# Side-chain replacements in a minibinder for a Chryseobacterium head-tail adaptor protein

The target is a head-tail adaptor protein from Chryseobacterium, or possibly one domain of it. Its site spans a set of largely charged strand residues, the N-terminal segment and nearby loops.

Target sequence: MAVQYPYKLEVFVKTDAVMDENGNWIPGTSEWQDFGMCRDEDSLSSTKTISNDQIKYEYTWLIQCPKKLKPIDVGSGIRVIGSKGETRLEGEVLRVKYDQFHSRIWV

The starting design is a 67-residue minibinder: SELEEMIEILRSIKDFLQRIMDSIDEAAPNMDEEVAESMFNRVAPIRFFFVDLLEEVEAELEEEEAQ

On the target, the strands present Arg39, Glu41, Asp42, Gln64, Arg88 and Arg104, while the loops supply Met1, Val3, Gln4, Tyr5, Lys67 and the stretch from Asp99 to His102. The binder meets them with two helices.

All structures and changes in binding here come from computation, not measurement. Each trial is compared with the parent sequence, meaning the best design up to that point.

## 1. P45S and V51L

Together, P45S and V51L in helix 2 outperform the starting design in silico. Pro45 only grazes target Met1 and Gln4, whereas Ser45 rests against Met1 and hydrogen-bonds to the backbone of Ala2 and Val3. Leu51 keeps valine's contact with target Glu41 and also reaches Arg39. Elsewhere, binder Lys14 pairs with target Glu41, and binder Asn41 and Ala44 meet target Val3.

Removing a helical proline and lengthening a nonpolar side chain could each help, but their effects are not separated. Both replacements are carried forward.

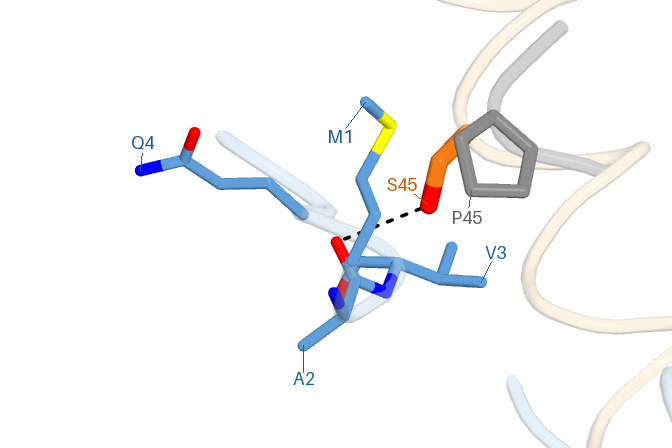
P45S beside target Met1, Ala2, Val3 and Gln4, with the old side chain gray, the new one orange and target residues blue. Only one of the repeated predictions is pictured each time, with dashes for its possible hydrogen bonds; some don't hold up in repeat predictions, and the text doesn't count them.

## 2. S45M and D52Q

With S45M and D52Q, predicted affinity falls sharply. Met45 touches target Val3 but gives up serine's hydrogen bonds to the N-terminal backbone. Gln52 loses aspartate's salt bridge to target Arg39 and finds no lasting partner. Either loss could contribute, and the parent sequence is kept.

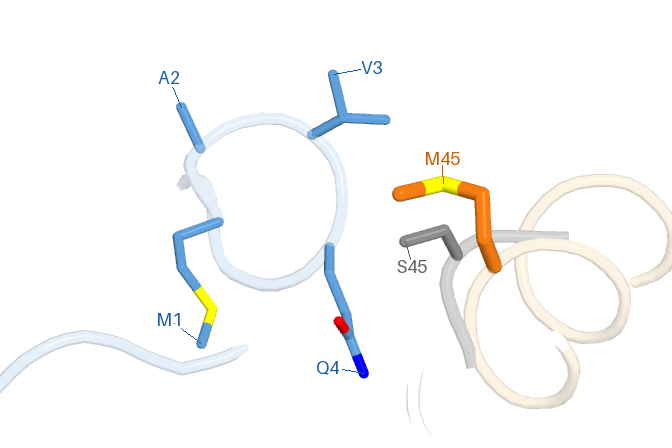
S45M with target Met1 through Gln4.

## 3. A36L

The helix 2 replacement A36L gives a poorer predicted binder. Alanine and leucine both contact target Phe101, but with leucine present, binder Ala28 loses its own contact with that ring. The extra bulk may disturb how the helices sit around Phe101, despite new hydrogen bonds from helix 1 to the same loop. Ala36 stays.

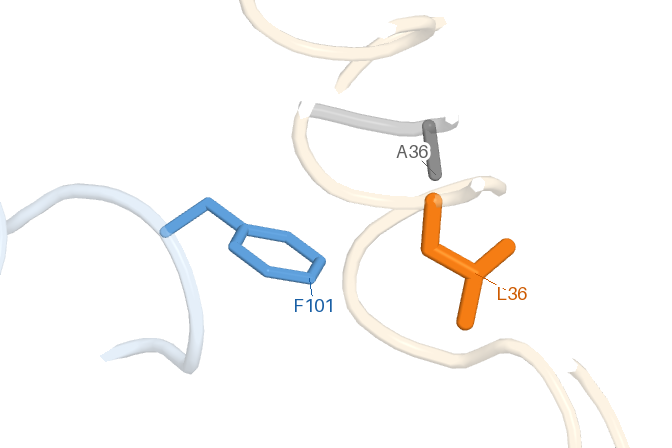
A36L next to target Phe101.

## 4. L51Y and E55L

The pair L51Y and E55L is predicted to be strongly deleterious. Tyr51 keeps the contact with target Glu41 and hydrogen-bonds to the Asp42 backbone, but no longer lies against Arg39. Leu55 forfeits glutamate's salt bridges to target Arg39 and Arg88, and binder Lys14 parts from target Glu41. An oversized ring or the lost charge could be responsible; neither replacement is kept.

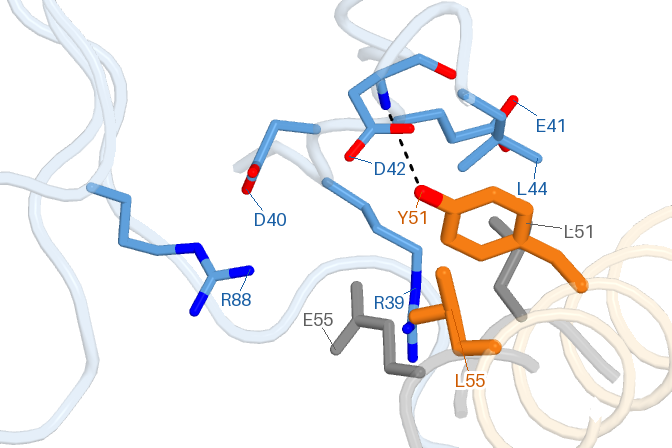
L51Y and E55L among target Arg39, Glu41, Asp42, Leu44 and Arg88.

## 5. F48D

F48D, in helix 2, is predicted to be neutral. Phe48 spreads across target Val3, Gln4, Tyr5, Arg39 and Gln64, of which aspartate retains only Gln4. The contacts do not explain why so much packing can go at so little cost. The parent sequence keeps Phe48.

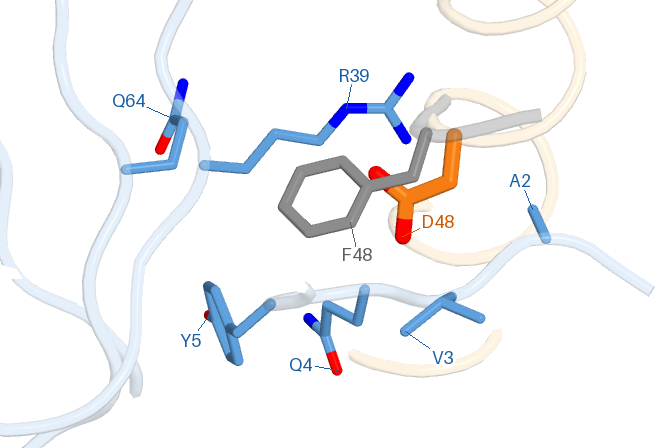
F48D with target Ala2 through Tyr5, Arg39 and Gln64.

## 6. L51V and E58K

Combining L51V with E58K underperforms the parent sequence in silico. Lys58 turns a like-charge approach to target Asp42 into a salt bridge, which looks favorable in isolation. However, the shorter Val51 no longer reaches target Arg39, and binder Glu55 loses its salt bridge to that arginine. The losses around Arg39 may outweigh the new pairing, though neither replacement is tested alone. Both are dropped.

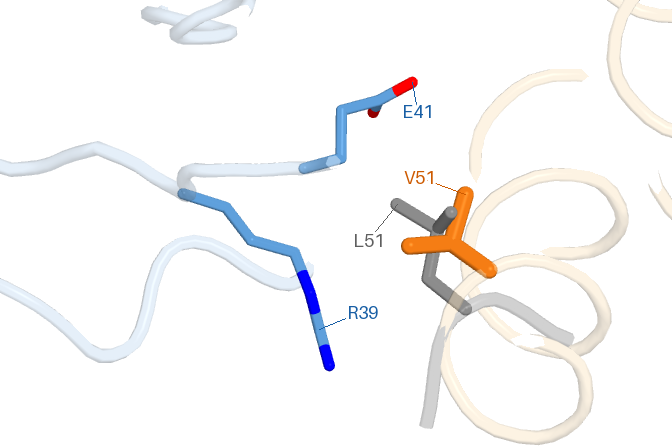
L51V beside target Arg39 and Glu41.

## 7. F48V

Predicted affinity is essentially unchanged by F48V. Valine touches only target Ala2 and Gln4 in place of the ring's broad footprint, while binder Arg11 and Lys14 gain polar contacts with target Asp42. Taken with F48D, this suggests that the aromatic ring is dispensable, however central it looks. The parent sequence stands.

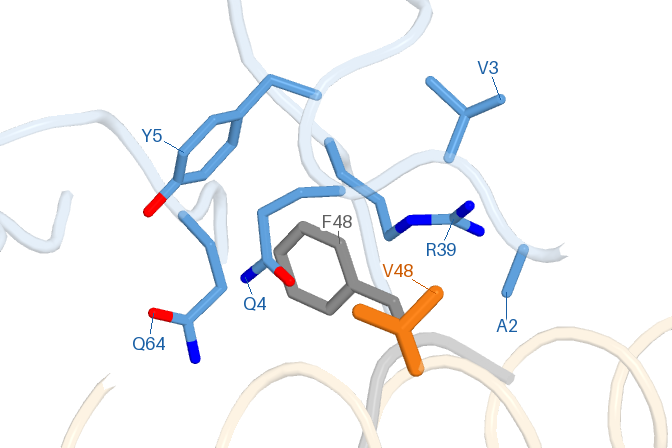
F48V with target Ala2 through Tyr5, Arg39 and Gln64.

## 8. L51R

L51R makes a far poorer predicted binder. Arginine still lies against target Arg39 and Glu41 and adds a hydrogen bond to the Asp40 backbone, but it brings positive charge close to Arg39 and Arg88. Binder Asn41 and Ala44 also lose touch with target Val3. Repulsion and a poor fit for the long polar side chain are plausible causes, and Leu51 is retained.

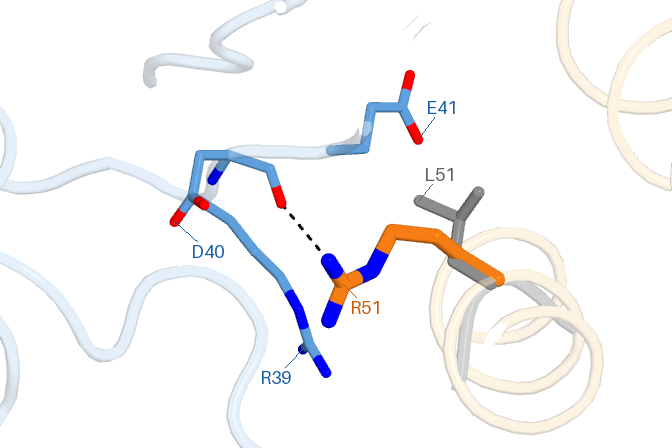
L51R near target Arg39, Asp40 and Glu41, with the old binder superimposed on the new pose.

## 9. E55D

The conservative replacement E55D is predicted to be harmless. The shorter acid keeps the salt bridge to target Arg39 and loses the one to Arg88, which suggests that the latter adds little. With no gain, Glu55 remains in the parent sequence.

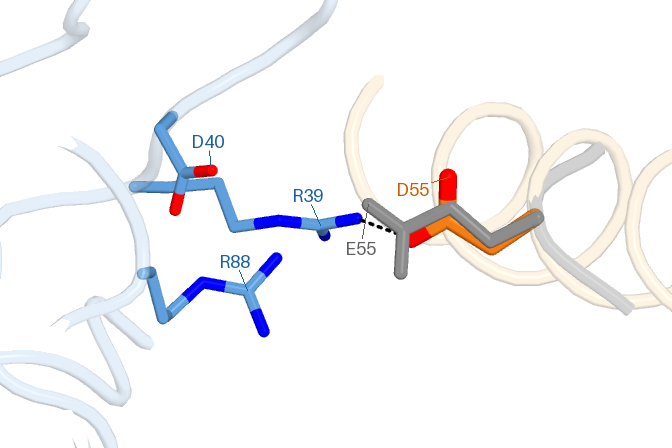
E55D with target Arg39, Asp40 and Arg88.

## 10. A36G and E37R

A36G and E37R, neighbors in helix 2, together underperform by a wide margin in silico. Gly36 retains little of alanine's contact with target Phe101. Arg37 still touches that ring, but the charge reversal removes the salt bridge to target Lys67. Lost packing, lost charge pairing and glycine's tendency to loosen helices may all contribute. Neither replacement goes forward.

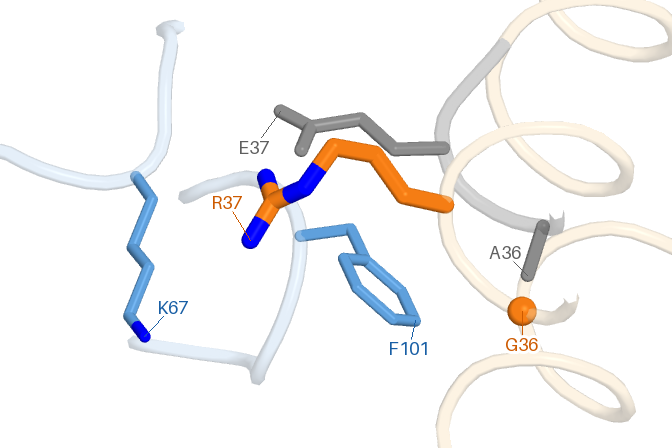
A36G and E37R beside target Lys67 and Phe101.

## 11. A44I

Predicted affinity rises with A44I in helix 2. Like alanine, isoleucine contacts target Val3, so the gain may come from burying more nonpolar surface against the same partner. Binder Ser45 loses its contact with target Met1 and its hydrogen bond to the Ala2 backbone, so these appear not to be essential. Ile44 joins the parent sequence.

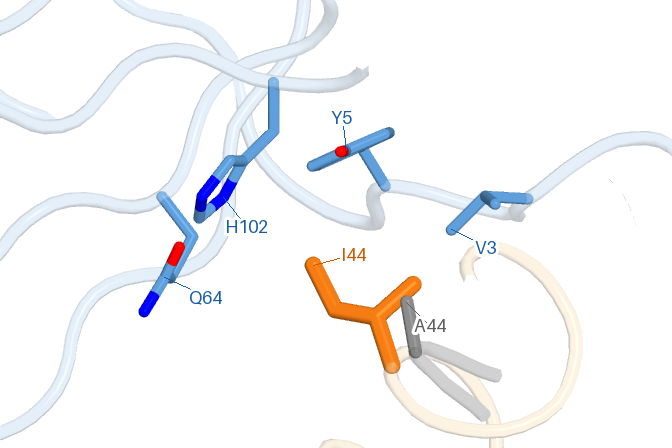
A44I among target Val3, Tyr5, Gln64 and His102.

## 12. A28I

A28I, in helix 1, performs about as well as the parent sequence in silico. Isoleucine keeps alanine's contact with target Phe101 and adds Gln100, and binder Glu33 also engages these residues. There seems to be room for bulk here but no reward for it, so Ala28 stays.

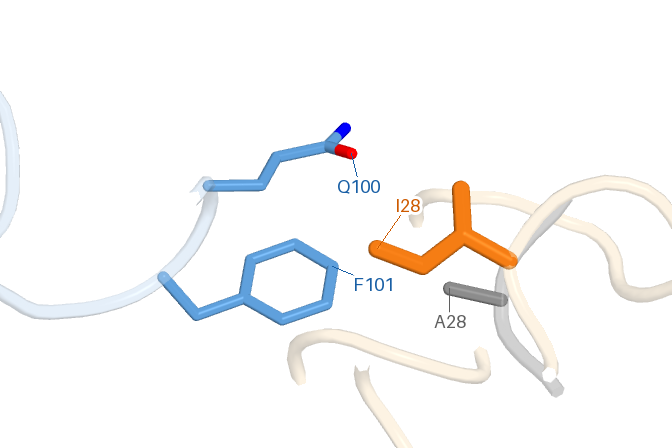
A28I next to target Gln100 and Phe101.

## 13. E55K and E60A

The combination of E55K and E60A is predicted to be harmful. Lys55 exchanges salt bridges with target Arg39 and Arg88 for a like-charge approach to Arg88. Binder position 60 has no persistent target partner before or after. Repulsion at position 55 is the more visible explanation, although an effect of E60A on the binder itself cannot be excluded. The pair is set aside.

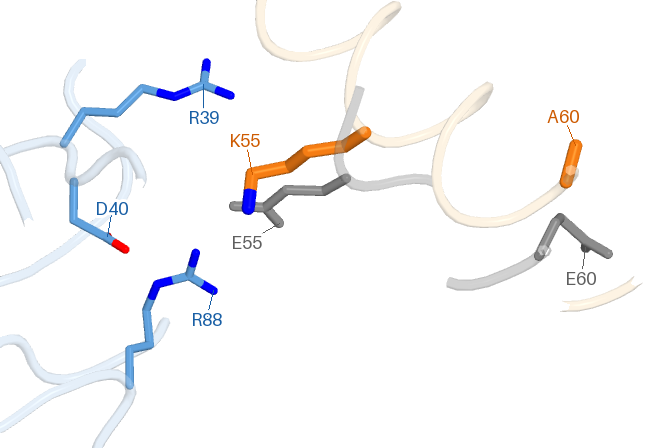
E55K and E60A, shown with target Arg39, Asp40 and Arg88.

## 14. D25E

D25E, in helix 1, yields a better predicted binder. Asp25 merely sits near the like charge of target Asp99. Glu25 remains near that charge, but now lies along the target loop from Asp99 to His102, hydrogen-bonding to the backbone of Gln100, Phe101 and His102 and to the His102 side chain. The extra methylene apparently lets the carboxylate reach donors that aspartate misses in the parent sequence. Glu25 is carried forward.

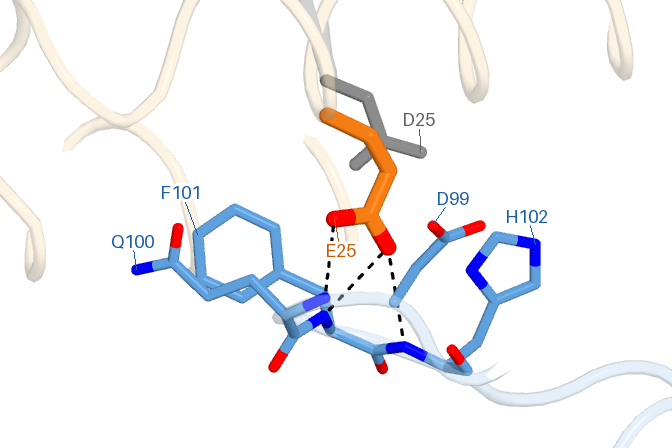
D25E with target Asp99, Gln100, Phe101 and His102.

## 15. D52N

D52N leaves predicted affinity about where it is. The salt bridge to target Arg39 becomes a hydrogen bond from an amide of similar size. A short polar side chain therefore seems sufficient, whereas the longer Gln52 of trial 2, alongside S45M, does not hold this contact. Asp52 is retained.

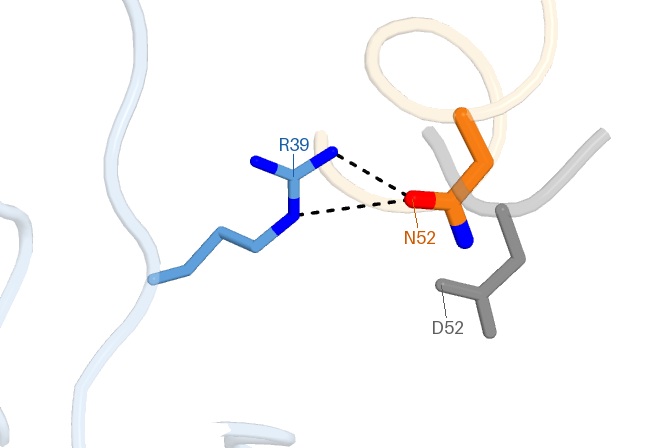
D52N beside target Arg39.

## 16. F40L

In helix 2, F40L is predicted to be deleterious. Phe40 lies against target Phe101 and His102, while leucine reaches only Phe101. Binder Met21 and Ile44 pick up contacts with target His102, but these seem a poor substitute for a broad aromatic face against the target's rings. The parent sequence keeps Phe40.

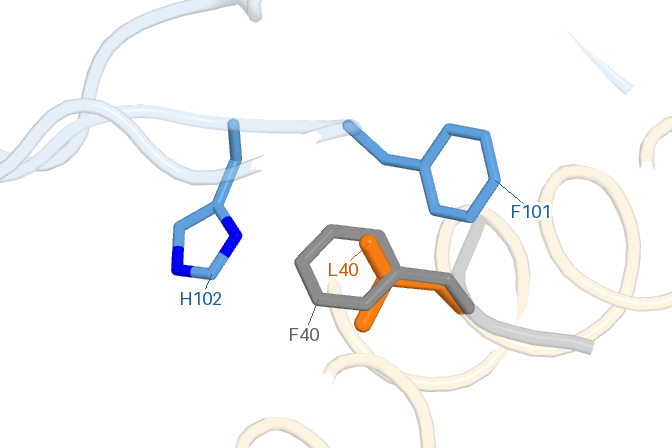
F40L with target Phe101 and His102.

## 17. R47M

The helix 2 replacement R47M is neutral in silico. Arginine's salt bridge to target Glu41 gives way to methionine's packing against Gln64, and binder Glu25 loses its hydrogen bond to the target His102 side chain. The new packing may offset the losses, or they may matter little. Arg47 stays.

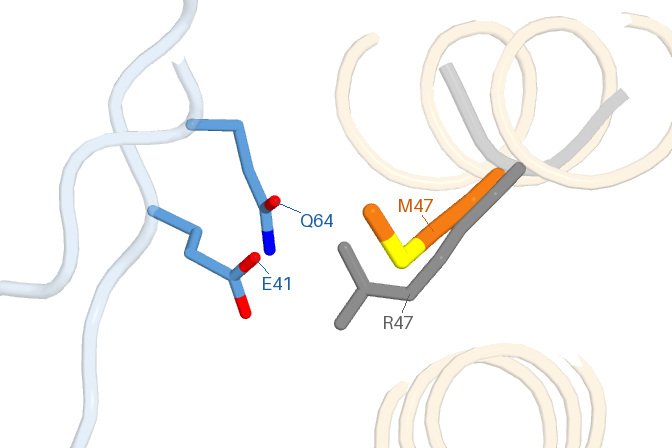
R47M near target Glu41 and Gln64.

## 18. L51D

Predicted affinity falls steeply with L51D. Aspartate forms a salt bridge to target Arg39 but places its charge beside Glu41, and binder Glu25 loses part of its hold on target Asp99–His102, at His102. Since arginine also fares badly here, position 51 probably suits a nonpolar side chain that can lie across the oppositely charged pair without repelling either. Leu51 remains.

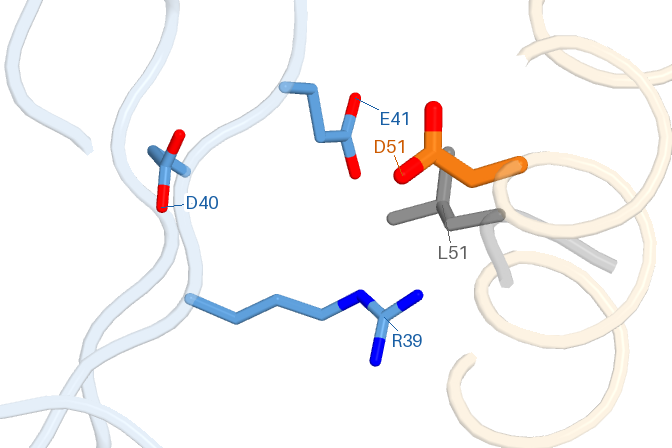
L51D with target Arg39, Asp40 and Glu41.

## 19. E55L

On its own, E55L is predicted to be neutral. Leucine gives up the salt bridges to target Arg39 and Arg88 and only brushes Arg39, so those pairings appear expendable. This points to L51Y as the main liability in trial 4, although the parent sequence has changed since then. Glu55 is kept.

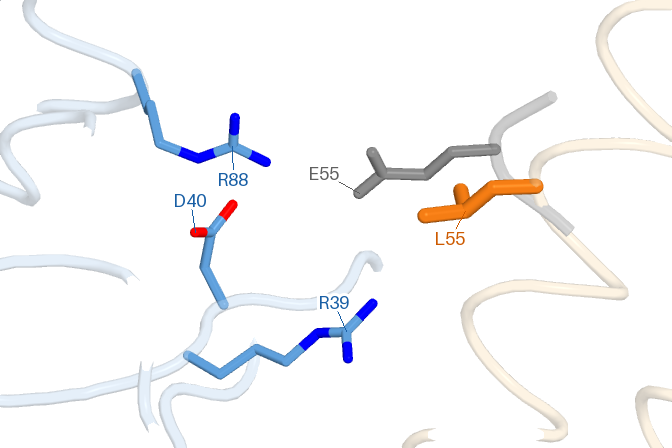
E55L beside target Arg39, Asp40 and Arg88.

## The resulting design

The best design overall carries D25E, A44I, P45S and V51L. It is a far better predicted binder than the starting design, and its interface is modelled with confidence.

Final sequence: SELEEMIEILRSIKDFLQRIMDSIEEAAPNMDEEVAESMFNRVISIRFFFLDLLEEVEAELEEEEAQ

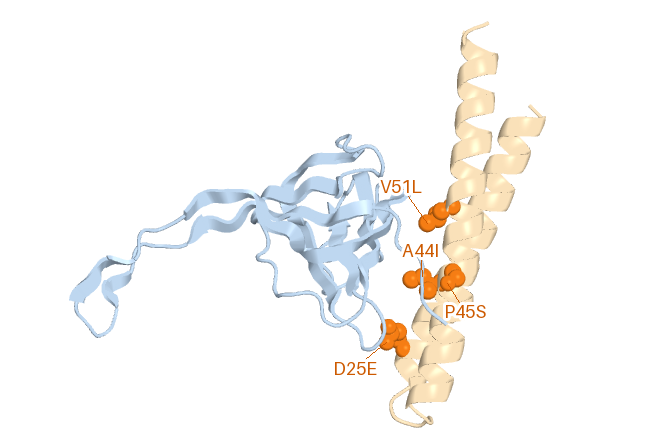
The whole final complex, with the target pale blue, the binder pale orange and side chains that differ from the start as orange spheres.

## What this target wants from a binder

At the target's Asp99–His102 loop, the predictions favor a glutamate at binder position 25, long enough to reach the backbone, and an aromatic Phe40 against target Phe101 and His102. Binder position 36 does better with alanine than leucine. Binder Glu37, which pairs with target Lys67, is worth keeping, though its reversal is tested only alongside A36G.

At the target's N-terminus, they favor the larger nonpolar Ile44 on the binder, facing target Val3. Serine at binder position 45 is supported only as part of paired replacements. Over target Arg39 and Glu41, they favor a medium-sized nonpolar residue, leucine, at binder position 51. Arginine and aspartate are strongly disfavored there, and valine and tyrosine each underperform in combination with another replacement.

Binder positions 28, 47, 48, 52 and 55 tolerate the single replacements tried, even where a salt bridge or broad packing is lost. A positive charge at position 55, near target Arg88, is probably still best avoided.